An asparagine on a surface loop, with a lysine on one side and an isoleucine and a proline on the other, marks this site on an acyltransferase from an unclassified Moorena. The binder is a nanobody. All structures here, and all gains, losses and ties, are computed estimates rather than measurements.

Target, possibly a single domain of the enzyme: MRCTRCHIQTHPGSSITIGNGTRIHTRSEVKGDVAIGNSVCCAANVFISSGRHMYDYVPELTINEQDQKYLEDHGKNYSNPIVISDNCWLGINVVVTEGITIGSGCVIGANTVATKNIPPYSVAGGVPAKVLKKRLP

Starting nanobody: EVQLVESGGGLVQTGDSLRLSCAASGSTDDINYMAWFRQAPGKQRELVARVLVNGNTRYADFAKVRFTISRDTAKQTVYLQMSSLRPEDTAVYYCAVGIDRRIYWGQGTQVTVSS

The predicted pose of the binder on its target:
């Protein structure tokens, strides 16, 4: 794995694994409980985080109050694992949100926000991401 | 909509083994991971182990040596093999399944380990 000027950060009770031949380019961030497979190409400024703020936990509270309440109730911040499978290409400025799997062989276009599982061998793009076509017939 | 059916809990003695099972049914095509959590009285619910769709596993420190998580993909069932049980393992054990950013929980199965 090669990571130049990028940020890889875990928390207690989480882990990050990154497979062989995977490259993560400058300004990219990988945070929380994330598994990245082999031969993945993350372009610059890709953001992959298994966490999020609590906005729907106790909606009458402020965001910071909800995060604190969640921490008190559960002993840790919210995290929902992410899987990025082998042989994917994540374009520049891609965001991958919590709790999803990107299937093997996917191409994720620049500036995409992936908020749902993406099936293997997909070309996906947009905010939120949609599958645009398959790589294989 | 996903239904989780847990089984295998019970009362055992220190040193015994148990195998917990959790079968997922319904809309299970997009499972991201399956996991076991536990909650002792007066304690916070804590991760025991989880297995991702790619087979990657993670264990809490207390579970790394004594517990094994595994998944039967054909049956959409996750197992927790617990060995060398201790009184501090007494808790309600919950199955959890992550699908497309949502987490589904089972009803829990009680494990009680006597001295």
């Amino acid at each position: 794995m090669r990571c130049t000027r990028c940020h890889i950060q875990t928390h207690p009770g989480s882990s990050i694994t990154i497979g062989n031949g995977t490259r993560i380019h400058t300004r990219s961030e990988v945070k929380g409980d994330v598994a990245i497979g082999n031969s993945v190409c993350c372009a610059a400024n890709v953001f992959i985080s298994s966490g999020r703020h609590m906005y729907d936990y106790v909606p009458e509270l402020t965001i910071n109050e909800q995060d604190q309440k969640y921490l008190e109730d559960h002993g840790k911040n919210y995290s929902n694992p992410i899987v990025i499978s082998d042989n994917c290409w994540l374009g520049i400025n891609v965001v991958v949100t919590e709790g999803i799997t990107i299937g093997s062989g996917c191409v994720i276009g620049a500036n995409t926000v992936a908020t749902k599982n993406i099936p293997p061998y997909s070309v996906a793009g947009g905010v939120p991401a949609k599958v645009l076509k398959k790589r294989l017939p | 909509e996903v239904q989780l059916v847990e089984s295998g809990g019970g009362l055992v003695q220190t040193g015994d083994s148990l195998r917990l099972s959790c079968a997922a049914s319904g809309s299970t095509d997009d499972i991201n991971y399956m996991a076991w959590f536990r909650q002792a009285p007066g304690k916070q619910r804590e991760l025991v182990a989880r297995v991702l769709v790619n087979g990657n596993t993670r264990y809490a420190d207390f579970a790394k040596v004594r517990f094994t998580i595994s998944r039967d993909t054909a049956k959409q069932t996750v197992y927790l093999q617990m060995s060398s049980l201790r009184p501090e393992d007494t808790a309600v054990y919950y199955c959890a399944v992550g699908i497309d950013r949502r987490i589904y929980w089972g009803q829990g199965t009680q494990v009680t380990v006597s001295s």

Numbering runs sequentially along each chain, without an antibody scheme. That asparagine is target Asn117, and it meets binder Asp30 and Asn32 from CDR1 and Asp100 from CDR3. Binder Arg101 forms a salt bridge with target Glu98 and pairs its backbone with that of target Gly99. Binder Tyr33, Leu52 and Val53 cover a hydrophobic patch formed by target Pro81 and Val83, while binder Arg50 and Arg58 face a polar region made of target Asp33 and Gly13 to Ser15. This design is the first running best.

Binder Asn32→Ser leaves predicted affinity about the same. The asparagine hydrogen-bonds to target Thr101, Asn117 and the Gly99 backbone, and rests against Ile100. Serine keeps only the bond to Thr101, which suggests that the other contacts add little net benefit here. Asn32 stays.

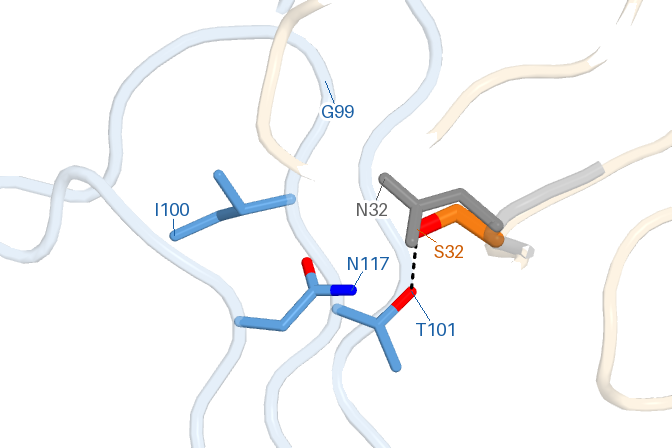
Binder Asn32→Ser, with the old side chain in gray, the new one in orange, and target Gly99, Ile100, Thr101 and Asn117 in blue. Throughout, dashed lines are the polar contacts of just the one model drawn; the text goes by what most predictions agree on, which may be fewer bonds.

The CDR2 pair Asn56→Tyr/Arg58→His also makes little difference to predicted binding. Tyrosine lies against target Thr17 and Ala35, where asparagine only grazed Thr17. Histidine gives up the arginine's hydrogen bonds to the backbone of target Gly13 and Ser14 for one to Ser15. A gain may offset a loss, or both may be minor; neither mutation is kept.

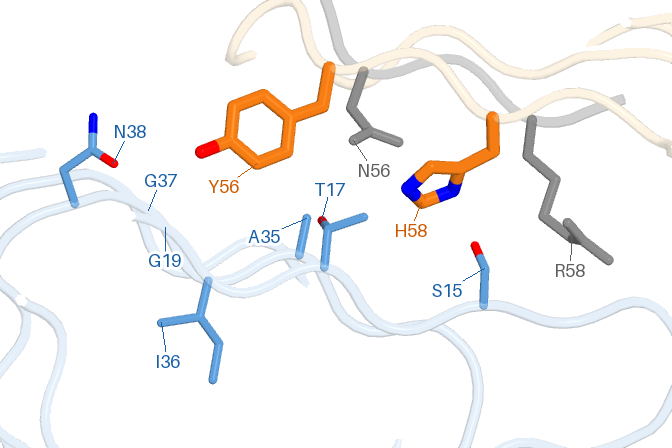
Binder Asn56→Tyr/Arg58→His near target Ser15, Thr17 and Ala35.

With Arg102→Phe in CDR3, predicted affinity falls sharply. The arginine makes only glancing contact with target Asn80, yet the variant cannot be placed reliably on the target. The contacts do not explain this, though an effect on the shape of CDR3 is possible. Arg102 is retained.

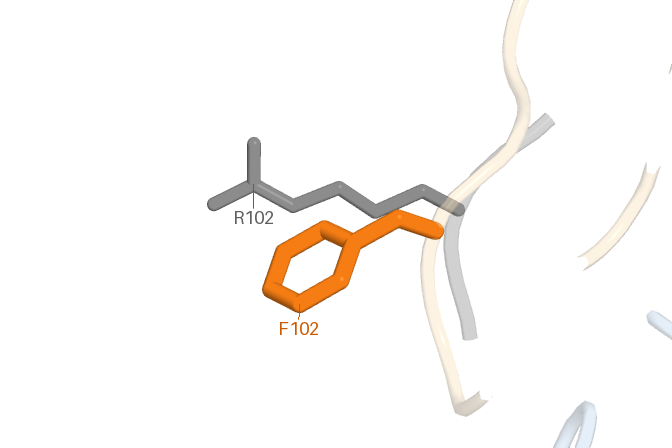
Binder Arg102→Phe, with no target residue close enough to be drawn.

Asn32→Ser/Tyr33→Lys in CDR1 is predicted to weaken binding greatly, and is discarded. No dependable bound arrangement emerges. Since the serine alone was tolerated, suspicion falls on the lysine or on the combination. Binder Tyr33 sits against target Pro81 and hydrogen-bonds to Asn80, and a flexible, charged chain is probably a poor substitute for a flat ring against proline.

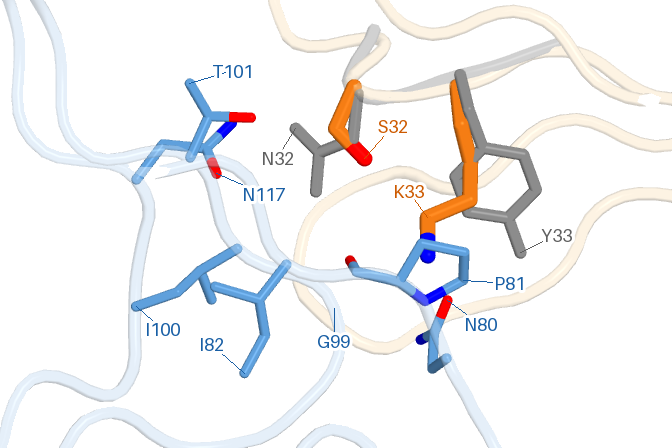
Binder Asn32→Ser/Tyr33→Lys, laid onto the earlier design's pose, with target Asn80, Pro81, Gly99, Thr101 and Asn117.

Predicted affinity rises with Asp100→Asn in CDR3. Both side chains lie against target Asn117 and hydrogen-bond to its backbone, and a contact with target Lys116 actually drops out. With no new contact to credit, the likely reason is chemical: an amide keeps the shape of the carboxylate, can donate hydrogen bonds, and costs less to remove from water. This variant becomes the running best.

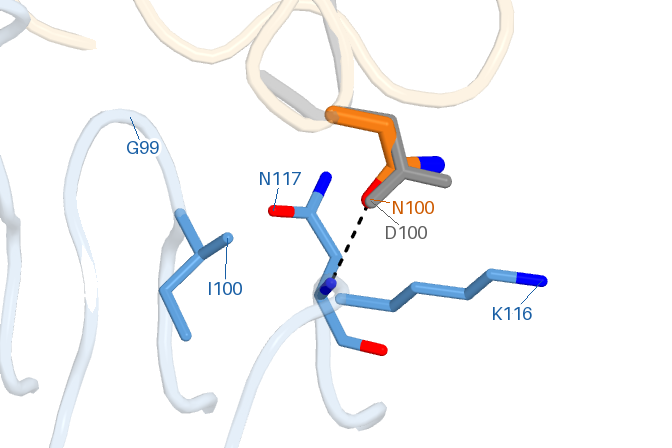
Binder Asp100→Asn beside target Gly99, Ile100, Lys116 and Asn117.

Asp30→Met in CDR1 is predicted to strengthen binding. The aspartate reached target Asn117 only through a hydrogen bond from its own backbone. Methionine preserves that bond and lays its side chain across target Thr101, Asn117, Ile118 and Pro119, plausibly covering nonpolar surface that a short, charged residue could not use. Elsewhere, binder Asn100 picks up target Lys116, and binder Asn54 leaves target Val83. Met30 joins Asn100 in the running best.

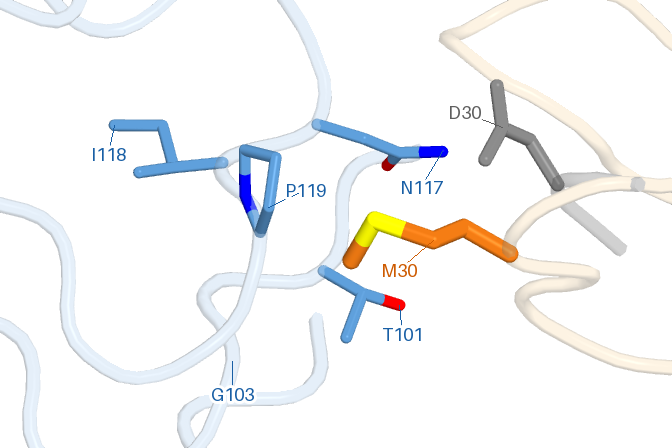
Binder Asp30→Met with target Thr101, Asn117, Ile118 and Pro119.

After Arg58→Asn in CDR2, predicted affinity holds steady. The bonds to the backbone of target Gly13 and Ser14 give way to one with Ser15. Meanwhile binder Arg50 gains contact with target Pro81, and binder Asn32 bonds to the backbone of target Ile100. The exchange appears even, and the running best stands.

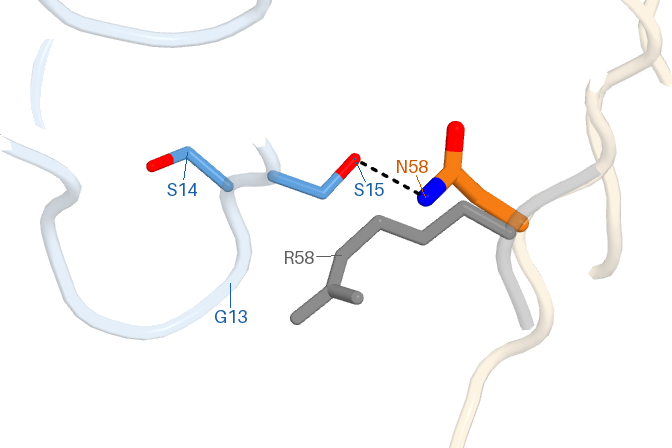
Binder Arg58→Asn facing target Gly13, Ser14 and Ser15.

Leu52→Val, also in CDR2, makes predicted affinity fall. Leucine spans target Pro81 and Val83, whereas valine, a carbon shorter, scarcely reaches Val83. Binder Tyr33 also loses its bond to target Asn80. New contacts elsewhere, including a salt bridge from binder Arg58 to target Asp33, apparently cannot make up for the poorer packing, so Leu52 remains.

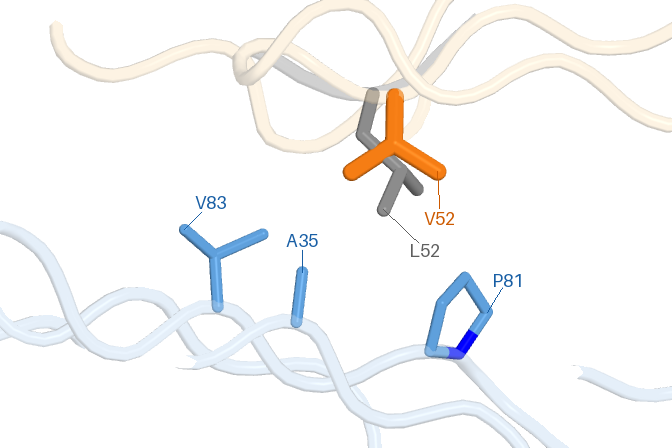
Binder Leu52→Val with target Ala35, Pro81 and Val83.

At the same position, Leu52→Trp is predicted to weaken binding severely, and is rejected. The variant yields no trustworthy complex, so its contacts are unknown. The bulky indole may simply not fit where leucine meets target Pro81 and Val83. Together with the valine result, this suggests that size matters here as well as hydrophobicity.

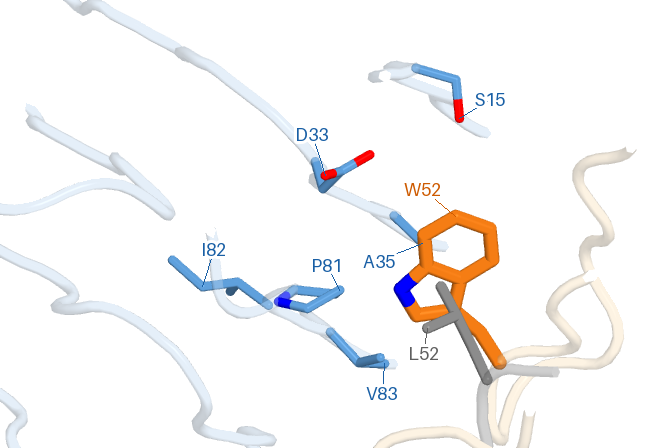
Binder Leu52→Trp among target Ser15, Asp33, Ala35, Pro81 and Val83.

Arg58→Gln has no appreciable effect on predicted affinity. Glutamine hydrogen-bonds to target Ser15 and Asp33 in place of the Gly13 and Ser14 backbone, and binder Arg50 again settles against target Pro81. This polar region seems to offer interchangeable partners. The mutation is not carried forward.

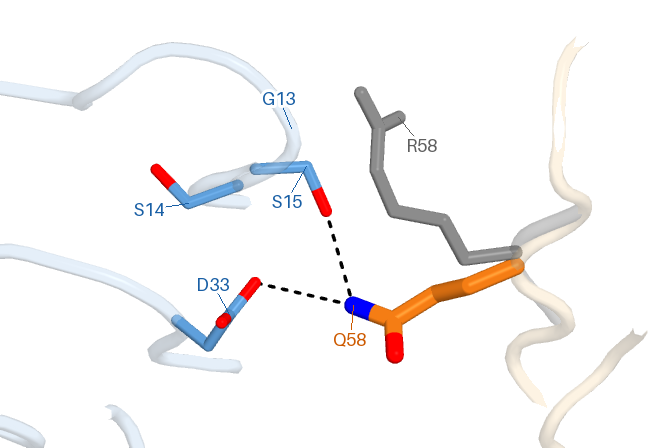
Binder Arg58→Gln near target Gly13, Ser14, Ser15 and Asp33.

Arg58→Ala likewise leaves predicted binding level, and the running best is unchanged. Alanine cannot make the arginine's side-chain bonds and merely brushes target Gly13. Binder Arg50 now bonds to target Ser15, and binder Asn32 to the backbone of target Ile100, which may compensate. Hydrogen bonds in a structure need not be worth much, since water can often satisfy the same groups.

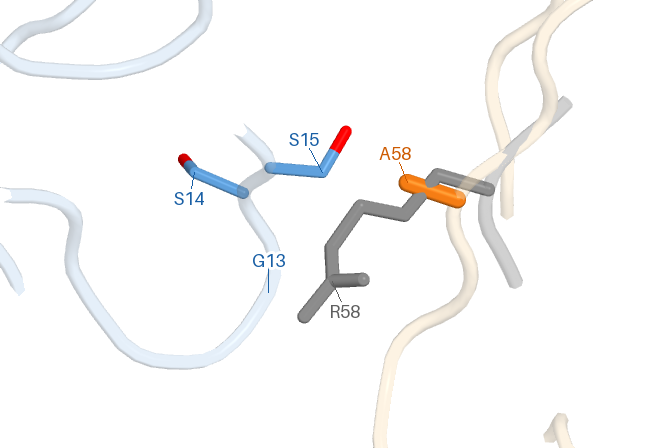
Binder Arg58→Ala opposite target Gly13, Ser14 and Ser15.

Predicted affinity falls steeply with Tyr33→Leu/Arg50→Val, which is dropped. The pair removes both the ring that meets target Asn80 and Pro81 and the salt bridge to target Asp33, and no reliable binding geometry is found. Either loss could be responsible; this variant cannot separate them.

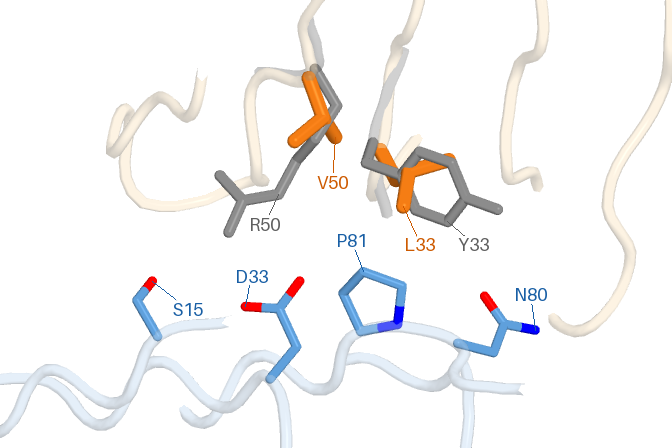
Binder Tyr33→Leu/Arg50→Val, laid onto the earlier design's pose, with target Ser15, Asp33, Asn80 and Pro81.

Arg58→Lys/Ile103→Thr is predicted to strengthen binding. Lysine keeps a bond to the backbone of target Gly13 and forms a salt bridge with Asp33, although it also approaches the like charge of target Lys76. In CDR3, Ile103 by now only skims target Tyr78 and Asn80, and threonine makes no lasting contact. Binder Tyr33 loses its bond to target Asn80. The salt bridge is an attractive explanation, but neither mutation is tested alone. Both enter the running best.

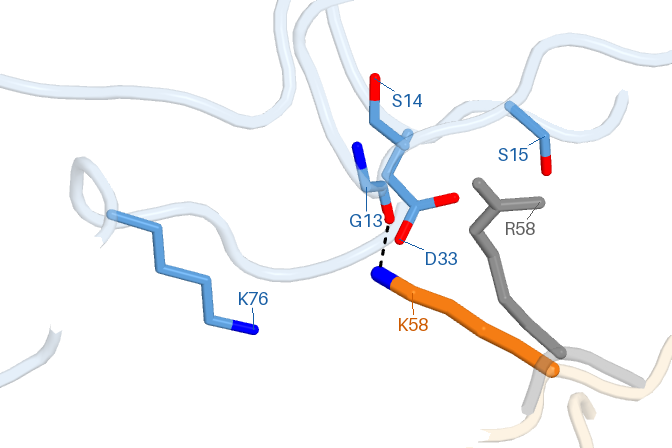
Binder Arg58→Lys with target Gly13, Ser14, Ser15, Asp33 and Lys76.

With Tyr33→Leu/Arg50→Gln, predicted affinity falls. Leucine still rests on target Pro81, but glutamine loses the salt bridge to target Asp33 and hardly reaches Pro81. An added hydrogen bond from binder Asn100 to target Asn117 does not rescue the variant. The missing charge is a plausible cause, though the missing ring may contribute, and neither mutation is kept.

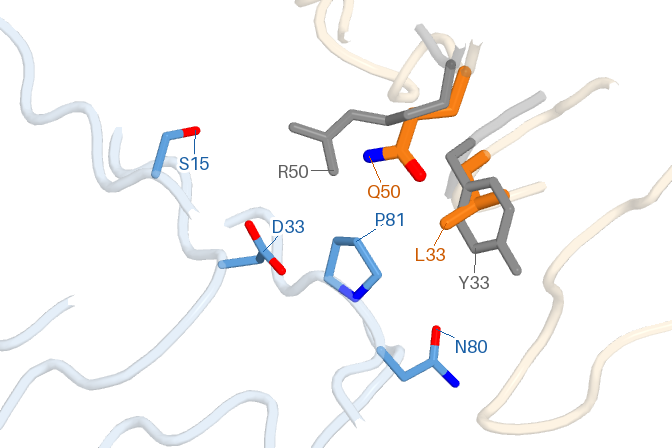
Binder Tyr33→Leu/Arg50→Gln beside target Ser15, Asp33, Asn80 and Pro81.

Tyr33→Thr, on its own, is predicted to weaken binding and is set aside. The short threonine keeps only marginal contact with target Pro81, and neighbouring binder Asn32 loses its bond to the backbone of target Gly99. Because the running best already lacks the tyrosine's bond to target Asn80, the value of Tyr33 probably lies in covering the proline and steadying CDR1.

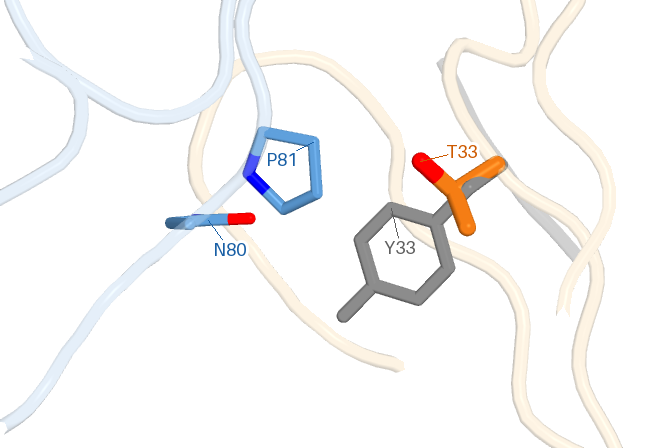
Binder Tyr33→Thr with target Asn80 and Pro81.

Asn100→Gly brings a large fall in predicted affinity and is not adopted. The packing against target Lys116 and Asn117 and the bond to the Asn117 backbone give way to faint contacts. The disturbance also spreads: binder Asn32, Lys58 and Arg101 lose their links to target Gly99, Asp33 and Asn80, respectively, although Arg101 gains a bond to target Thr97. Glycine may both remove an anchor and loosen CDR3.

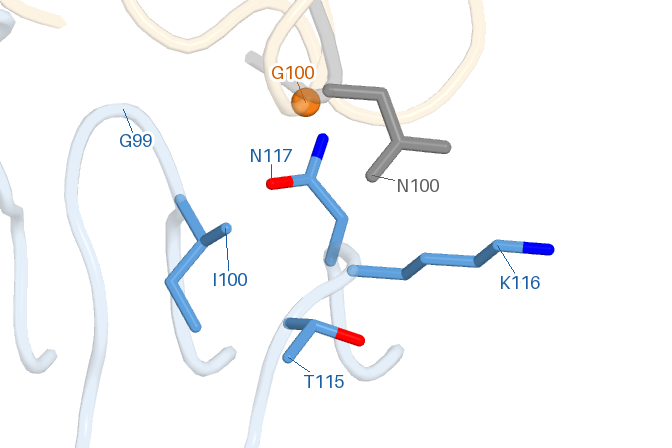
Binder Asn100→Gly among target Gly99, Ile100, Thr115, Lys116 and Asn117.

The best design overall carries Asp30→Met/Arg58→Lys/Asp100→Asn/Ile103→Thr. Its predicted binding is far stronger than that of the start, and its interface is modelled with confidence.

Final sequence: EVQLVESGGGLVQTGDSLRLSCAASGSTDMINYMAWFRQAPGKQRELVARVLVNGNTKYADFAKVRFTISRDTAKQTVYLQMSSLRPEDTAVYYCAVGINRRTYWGQGTQVTVSS

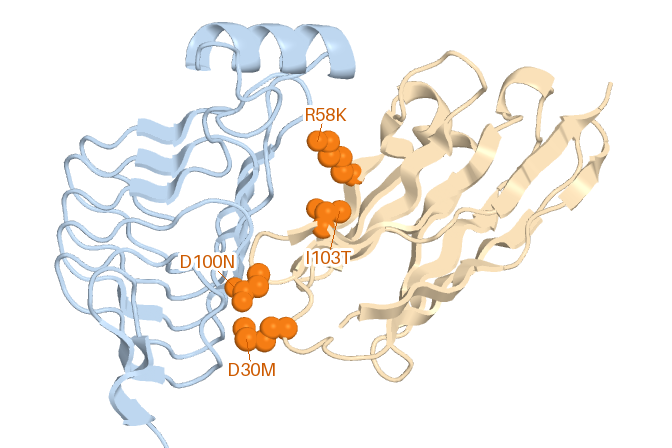
The whole final complex, with the target in pale blue, the binder in pale orange, and the side chains that differ from the start as orange spheres.

The predictions favor a binder that holds the target's Asn117 loop with uncharged side chains: a long hydrophobic one at binder position 30, reaching target Ile118 and Pro119, and an amide at position 100, bonding to the loop's backbone. Alongside them, binder Arg101 pairs with target Glu98 and Gly99, though no mutation tests its worth. Over target Pro81 and Val83, the preferred binder residues are an aromatic ring at 33 and a leucine-sized chain at 52. Target Asp33 is met by positive charges at binder positions 50 and 58, a preference drawn only from paired mutations, as is that for Thr103.

Binder position 58 otherwise tolerates varied side chains, and position 32 accepts serine. The changes to avoid, by these predictions, are glycine at 100, valine or tryptophan at 52, loss of the ring at 33, probably loss of the charge at 50, and phenylalanine at 102, even though that position hardly meets the target.